The target is a DUF3553 domain-containing protein from Bacteroidota.

Target sequence: MVEHTPSSDFVASDTSGLKEGDKVEHQKFGFGVVIKMEGAAHNPIATVKFDQNGEKKIMLNYAKLRIL

Starting nanobody, numbered sequentially along the chain: QVQLQESGGGLVQAGGSLRLSCAASGNLFNLVRMGWYRQAPGKERELVAGIFSGGVTDYADSVKGRFTISRDNAKNTVYLQMNSLKPEDTAVYYCAVLILKDPRVGILKQYWGQGTQVTVSS

Structure prediction before any mutation:
């Protein structure tokens, strides 16, 4: 795992409109592209292919993502 | 650390039904979702149905109204009732369990069963 230093003004985005193909920053895993969305609206799960940390499944209720 | 035992696959004619079962054992602390994925030859593995520990379900659009996921909490067992089967449903079906590994960052780990073949003939 490659440690990511978040942008100095990192603010998590509203992810309700997040979709496949969106580019994101995760505070720990860095930059990546959403390759799959799943789960109900109450439990959205994104699979993100991070540039330096591979694919991760992220439960969005527990994660902070910035949409680029 | 998590073991999944699948059963219920087989050969069935179009329009028929099958019921898949998957029993989970091992360390199930922070279990978030149990469910089923499928993979047809030459295609990527796709979610079929999932059930969250709170009872909320999600389904692929292609199976809504035909497939029903359910769970027996006492047995840590998930079931997939598959009705009105079509040849397009032919795939290896994988039981899957999602565990919340680190709630501070939302990271999940998915555990997989060995897969069970479902073949729907025309």
């Amino acid at each position: 795992m490659v440690e990511h230093t978040p942008s100095s003004d990192f603010v998590a985005s509203d992810t309700s409109g997040l979709k496949e193909g969106d580019k994101v920053e995760h505070q720990k895993f860095g930059f990546g592209v959403v390759i799959k969305m799943e789960g109900a609206a109450h439990n959205p799960i994104a699979t993100v292919k991070f540039d330096q940390n591979g694919e991760k499944k992220i439960m969005l209720n527990y994660a902070k993502l910035r949409i680029l | 650390q998590v073991q999944l035992q699948e059963s219920g696959g087989g050969l069935v004619q179009a329009g028929g039904s099958l019921r898949l079962s998957c029993a989970a054992s091992g360390n199930l602390f922070n279990l978030v979702r149990m469910g089923w994925y499928r993979q047809a030859p030459g295609k990527e593995r796709e979610l079929v149905a999932g059930i969250f520990s709170g009872g909320v379900t999600d389904y692929a659009d292609s199976v809504k109204g035909r497939f029903t996921i359910s769970r027996d909490n006492a047995k840590n067992t998930v079931y997939l009732q598959m009705n009105s089967l079509k040849p397009e449903d032919t795939a290896v079906y994988y039981c899957a369990v999602l565990i919340l590994k680190d709630p501070r960052v939302g990271i999940l780990k998915q555990y997989w069963g060995q897969g069970t073949q479902v073949t729907v003939s025309s």

The structures here are predictions, and every binding outcome is inferred from them, not measured.

## Mutant 1

The binder's Phe52, in CDR2, rests against target Gly39, Asn43 and Ile45. In CDR3, Arg104 grazes Tyr62, while Val105 contacts His26 and Lys28 and hydrogen-bonds to His26 through its backbone. Will phenylalanine 52 to leucine, arginine 104 to asparagine and valine 105 to alanine let the binder engage the target more strongly?

No, less strongly, the prediction says. No reliable pose emerges. Smaller side chains may cover too little surface, but their effects cannot be separated.

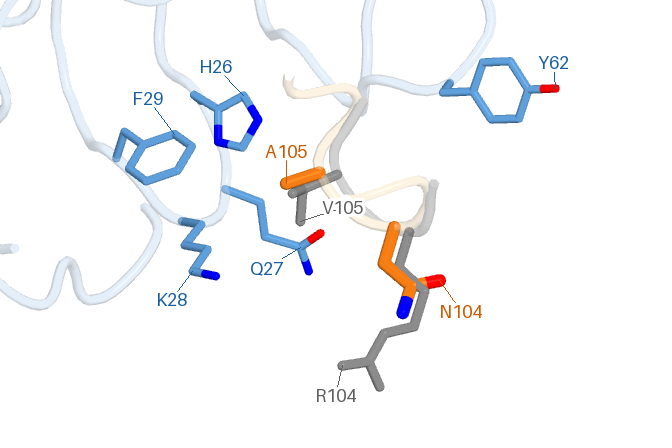
Valine 105 to alanine and arginine 104 to asparagine near target His26, Lys28 and Tyr62, with old side chains gray, new ones orange and target residues blue. Here and below, any dashes link polar atoms that lie close in one sampled model; the text goes by what most predictions agree on, which may be fewer bonds.

## Mutant 2

The binder's Arg33, in CDR1, forms a salt bridge with target Glu38. Gain, loss or no change from arginine 33 to glutamine?

A predicted loss. Neutral glutamine finds no lasting contact, and binder Asp58 loses its hydrogen bond to Gly39. The charge pair probably steadies this side of the interface.

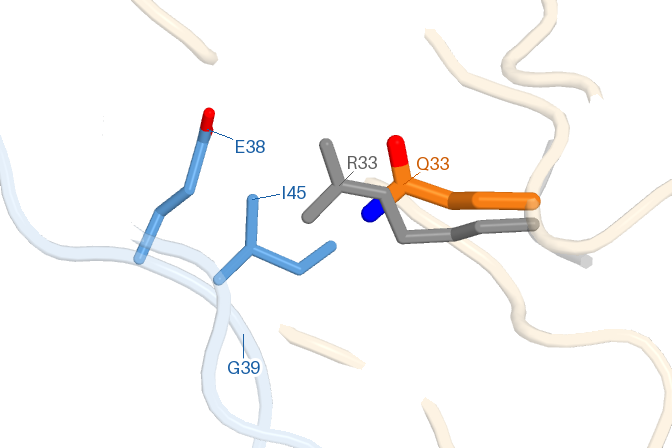
Arginine 33 to glutamine near target Glu38, Gly39 and Ile45.

## Mutant 3

The binder's Gly54, in CDR2, has no consistent contact with the target. Is glycine 54 to aspartate worth making?

Probably, yes: a gain in binding is predicted. Aspartate just reaches target Asn43, whose amide could be a polar partner, though so faint a contact hardly explains the gain. This mutant becomes the current lead.

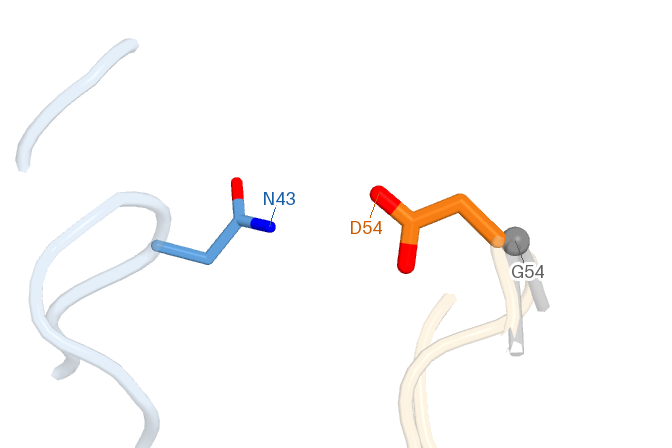
Glycine 54 to aspartate beside target Asn43.

## Mutant 4

The binder's Leu108, in CDR3, lies against target Ile45, Lys57 and Met59 and shares a backbone hydrogen bond with Lys57. Will leucine 108 to alanine strengthen the binder's hold?

No, the predicted hold is about the same. Alanine keeps the backbone bond and the Met59 contact. Binder Leu98 now meets Ile45, Leu100 meets Met59 and Tyr37 leans against Glu38, perhaps compensating. The current lead keeps leucine.

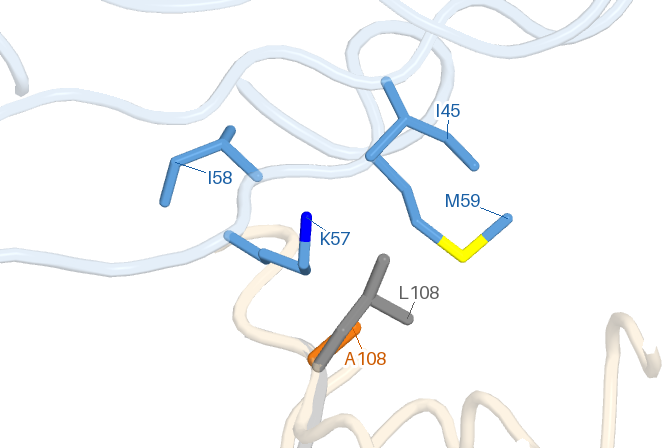
Leucine 108 to alanine among target Ile45, Lys57 and Met59.

## Mutant 5

The binder's Arg33 pairs with target Glu38, Asp58 in CDR2 hydrogen-bonds to the Gly39 backbone, and Leu108 covers Ile45, Lys57 and Met59. Gain, loss or no change from arginine 33 to glutamine, aspartate 58 to tryptophan and leucine 108 to valine?

A large predicted loss, with no dependable pose. Gln33 is unfavorable even alone, and bulky tryptophan may add to the damage.

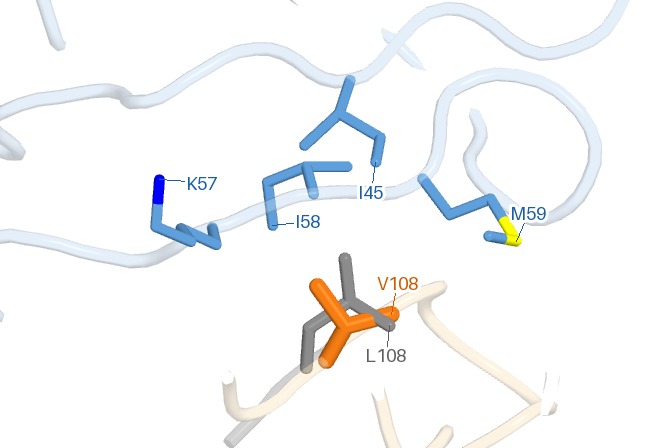
Leucine 108 to valine near target Ile45, Lys57 and Met59.

## Mutant 6

The binder's Asp58 bonds to target Gly39. In CDR3, Leu100 touches Tyr62 and Gly106 shares a backbone hydrogen bond with Met59. Are aspartate 58 to histidine, leucine 100 to aspartate and glycine 106 to alanine worthwhile?

Probably not; binding is predicted to fall sharply, and the binder cannot be placed with confidence. A carboxylate is a poor replacement for leucine against an aromatic ring, but any of the three could be responsible.

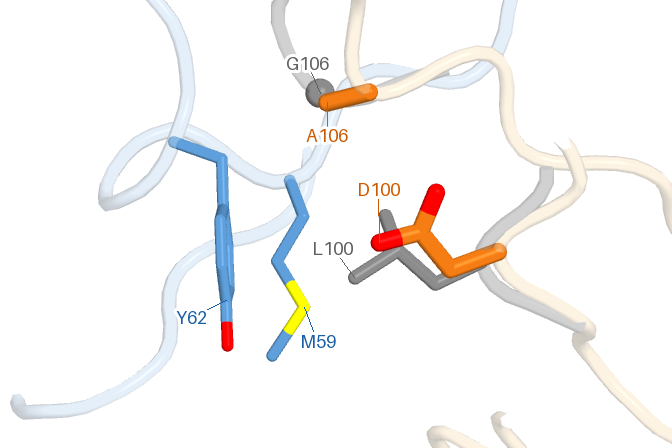
Glycine 106 to alanine and leucine 100 to aspartate near target Met59 and Tyr62, laid onto the earlier pose.

## Mutant 7

In the binder's CDR3, Pro103 sits against target Tyr62, while Gly106 and Leu108 make backbone bonds with Met59 and Lys57. Will proline 103 to alanine, glycine 106 to serine and leucine 108 to glutamine tighten binding?

No, it is predicted to be far weaker, and the pose is uncertain. Replacing both proline and glycine may reshape the loop, though neither change is isolated.

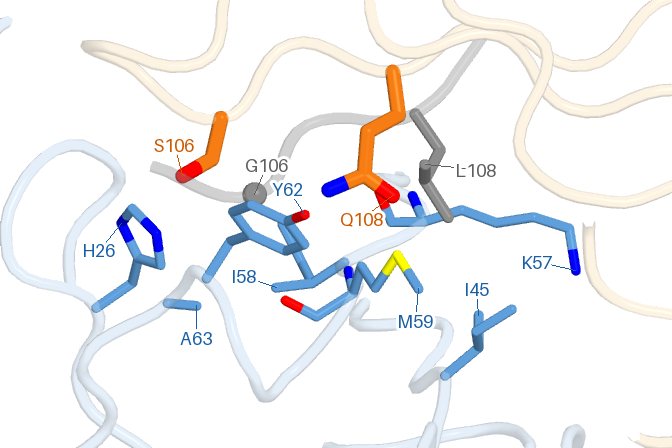
Leucine 108 to glutamine and glycine 106 to serine near target Ile45, Lys57 and Met59, laid onto the earlier pose.

## Mutant 8

The binder's Arg33 offers a positive charge to target Glu38. Gain, loss or no change from arginine 33 to lysine?

A computed loss. The salt bridge survives, but binder Tyr37, in the framework, loses its hydrogen bond to Glu38, and Asp58 no longer nestles against Gly39. Charge alone seems insufficient; arginine's longer reach and broad guanidinium group may organize its neighbors.

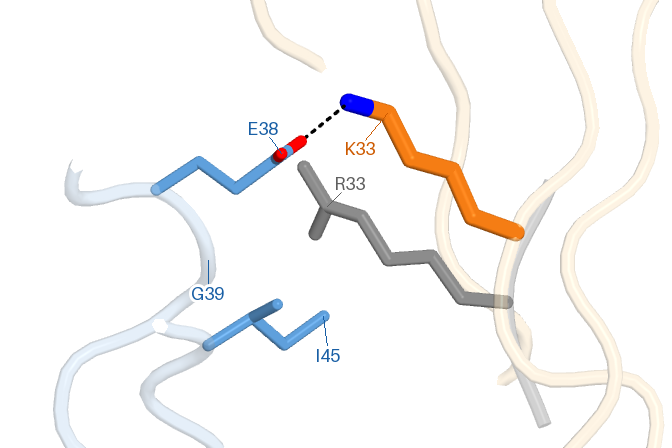
Arginine 33 to lysine near target Glu38, Gly39 and Ile45.

## Mutant 9

The binder's Leu98, in CDR3, only brushes target Ile45 and Lys57. Is leucine 98 to tyrosine worth a try?

Not for binding; no change is expected. Tyrosine touches Glu38 and hydrogen-bonds to it, perhaps adding little because that glutamate already has partners. The current lead keeps Leu98.

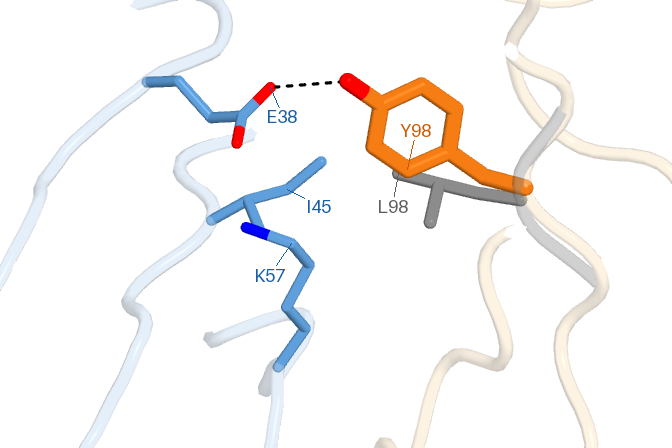
Leucine 98 to tyrosine near target Glu38, Ile45 and Lys57.

## Mutant 10

The binder's Ile107, in CDR3, fits against target Phe29 and Lys56. Will isoleucine 107 to leucine make the binder engage more strongly?

Yes, more strongly, by prediction. Leucine has the same partners, and binder Asp58 eases away from Gly39, so the contacts do not explain it. Branching farther from the backbone may suit this spot. Leu107 joins Asp54 in the current lead.

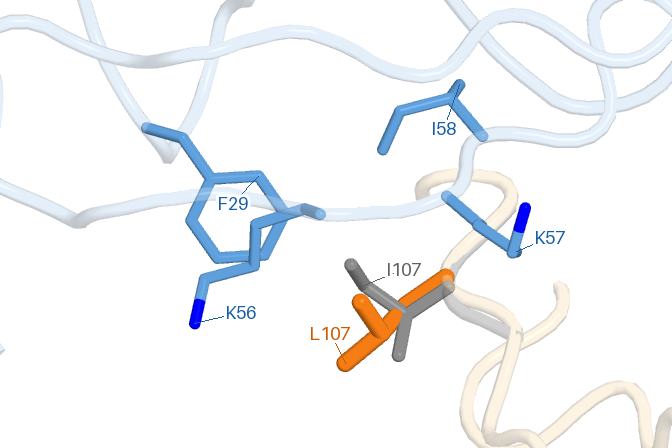
Isoleucine 107 to leucine beside target Phe29 and Lys56.

## Mutant 11

The binder's Gly106 bonds with target Met59, backbone to backbone. Gain, loss or no change from glycine 106 to methionine?

A modelled loss. Methionine keeps the bond and adds contact with Met59, but binder Leu100 and Pro103 leave Tyr62, and Val105 loses its bond to His26. A side chain here seems to displace the surrounding loop.

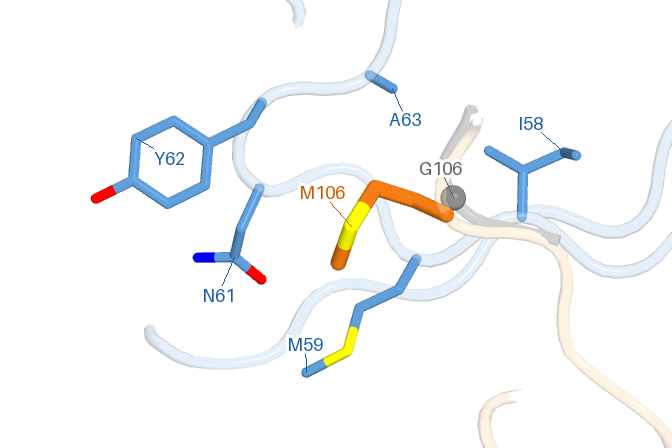
Glycine 106 to methionine near target Met59, Tyr62 and Ala63.

## Mutant 12

In the current lead, binder Asp54 now hydrogen-bonds to target Asn43. Would aspartate 54 to tyrosine pay off?

Not for binding, which is expected to stay level. The ring lies against His42 and Asn43, and binder Leu100 reaches Met59, but Tyr37 loses its Glu38 bond and Phe52 leaves Asn43. These changes may cancel. Aspartate stays.

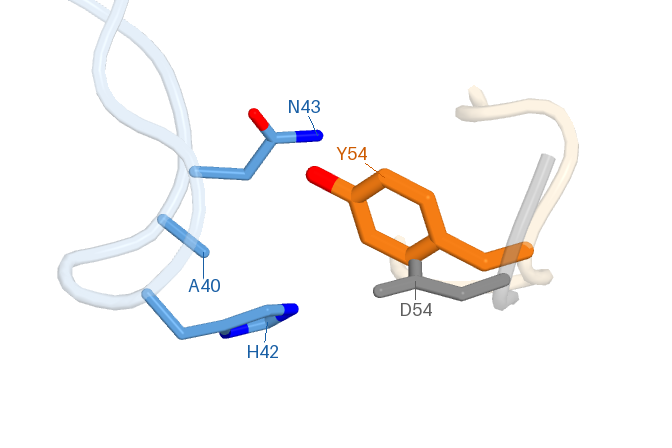
Aspartate 54 to tyrosine near target Ala40, His42 and Asn43.

## Mutant 13

The binder's Val32, in CDR1, touches target Met59, Arg33 pairs with Glu38, and Leu108 spans Ile45 and Lys57 through Met59. Will valine 32 to proline, arginine 33 to glutamate and leucine 108 to isoleucine improve the grip?

No, the predicted grip is much weaker. Pro32 and Ile108 keep most of the old contacts, and binder Phe52 gains Ala40 and His42. But Glu33 merely skims Ile45, and both the salt bridge and Tyr37's bond to Glu38 vanish. Charge reversal is the likeliest cause, though it is not tested alone.

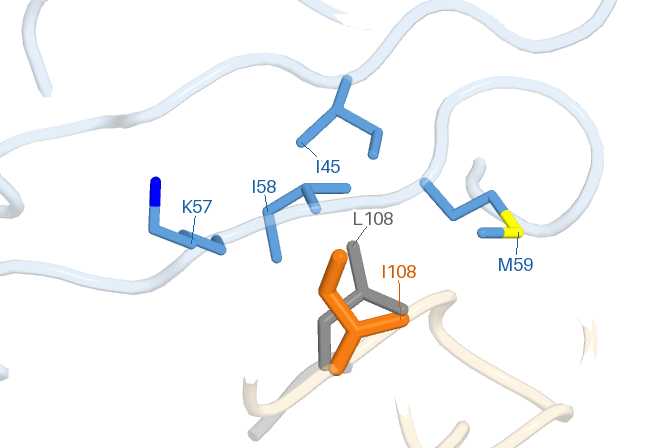
Leucine 108 to isoleucine among target Ile45, Lys57, Ile58 and Met59.

## Mutant 14

The binder's Val32 touches target Met59, Leu98 grazes Ile45 and Lys57, and Val105 lies against His26, Lys28 and Phe29. Gain, loss or no change from valine 32 to alanine, leucine 98 to aspartate and valine 105 to threonine?

A predicted gain. Ala32 and Thr105 preserve their contacts, including the backbone bond to His26, while Asp98 forms a salt bridge with Lys57. Binder Tyr37 settles against Glu38, and Arg33 against Ile45, close to the like-charged Lys57. Asp98 could ease that repulsion, but credit belongs to the set. All three enter the current lead.

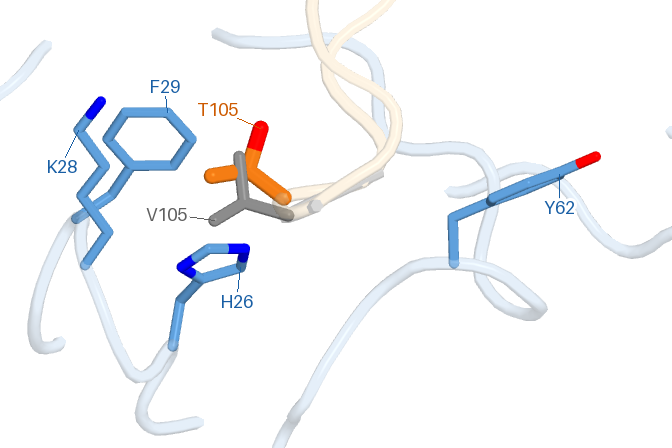
Valine 105 to threonine beside target His26, Lys28 and Phe29.

## Mutant 15

The binder's Val56, in CDR2, lightly touches target Ala40 and Asn43, Asp58 bonds to Gly39, and Arg104 skims Tyr62. Are valine 56 to serine, aspartate 58 to asparagine and arginine 104 to glycine worth making?

Probably not; binding is predicted to drop. Ser56 hydrogen-bonds to Asn43, Phe52 reaches Ala40 and Gly104 still skims Tyr62, but Asn58 touches Gly39 without bonding. The Asp98–Lys57 bridge and Ala32's contact with Met59 also go, suggesting a wider shift that cannot be pinned on one substitution.

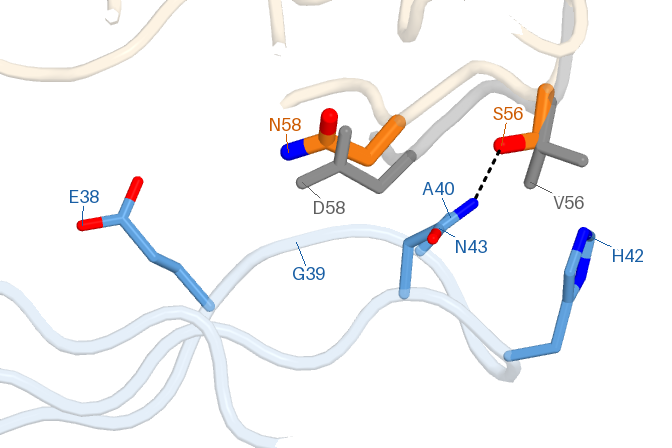
Aspartate 58 to asparagine and valine 56 to serine near target Gly39, Ala40 and Asn43.

## Mutant 16

The binder's Leu100 touches target Tyr62, Thr105 meets His26, Lys28 and Phe29, and Gly106 bonds with Met59. Will leucine 100 to arginine, threonine 105 to alanine and glycine 106 to alanine give stronger engagement?

No, far weaker engagement is predicted. Arg100 contacts Met59 and Tyr62, and Ala106 keeps its backbone bond while meeting Tyr62 and Ala63. However, Ala105 retains only a faint touch on His26, Pro103 leaves Tyr62 and Phe52 leaves Met59. Together the substitutions probably unseat the loop.

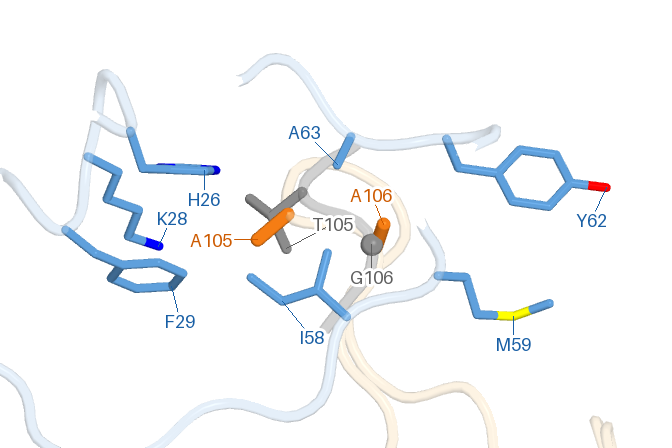
Glycine 106 to alanine and threonine 105 to alanine near target His26, Phe29, Met59 and Tyr62.

## What the target wants

Mutant 14 is the best design, with a confidently modelled interface and far better predicted binding than the start. It carries Ala32, Asp54, Asp98, Thr105 and Leu107.

Final sequence: QVQLQESGGGLVQAGGSLRLSCAASGNLFNLARMGWYRQAPGKERELVAGIFSDGVTDYADSVKGRFTISRDNAKNTVYLQMNSLKPEDTAVYYCAVDILKDPRTGLLKQYWGQGTQVTVSS

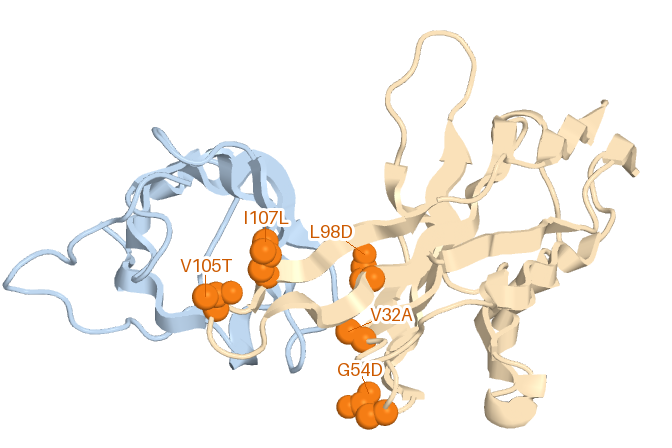
The final complex, with the target pale blue, the binder pale orange and side chains that differ from the start as orange spheres.

The predictions favor a CDR3 that pairs its backbone with the target's strand, Gly106 with Met59 and Leu108 with Lys57. Binder position 106 does best as glycine and 107 as leucine against Phe29 and Lys56, while 108 tolerates alanine. Threonine or valine at 105 covers the His26 patch, and the nonpolar Leu100 and Pro103 meet Tyr62.

Around this loop, the predictions favor complementary charges: binder Arg33, supported by Tyr37, at target Glu38, with Asp98 at Lys57 and Asp102 at Lys28, though neither aspartate is tested alone. In CDR2, aromatic Phe52 covers Gly39 and Ile45, Asp58 bonds to the Gly39 backbone, and aspartate or tyrosine at 54 reaches Asn43.

Avoid replacing Arg33, even with lysine, or adding a side chain at 106. Replacing Asp58 or Leu100 and shrinking 105 to alanine also look risky, though only from combined substitutions. Extra contacts are not expected to help when they displace existing ones.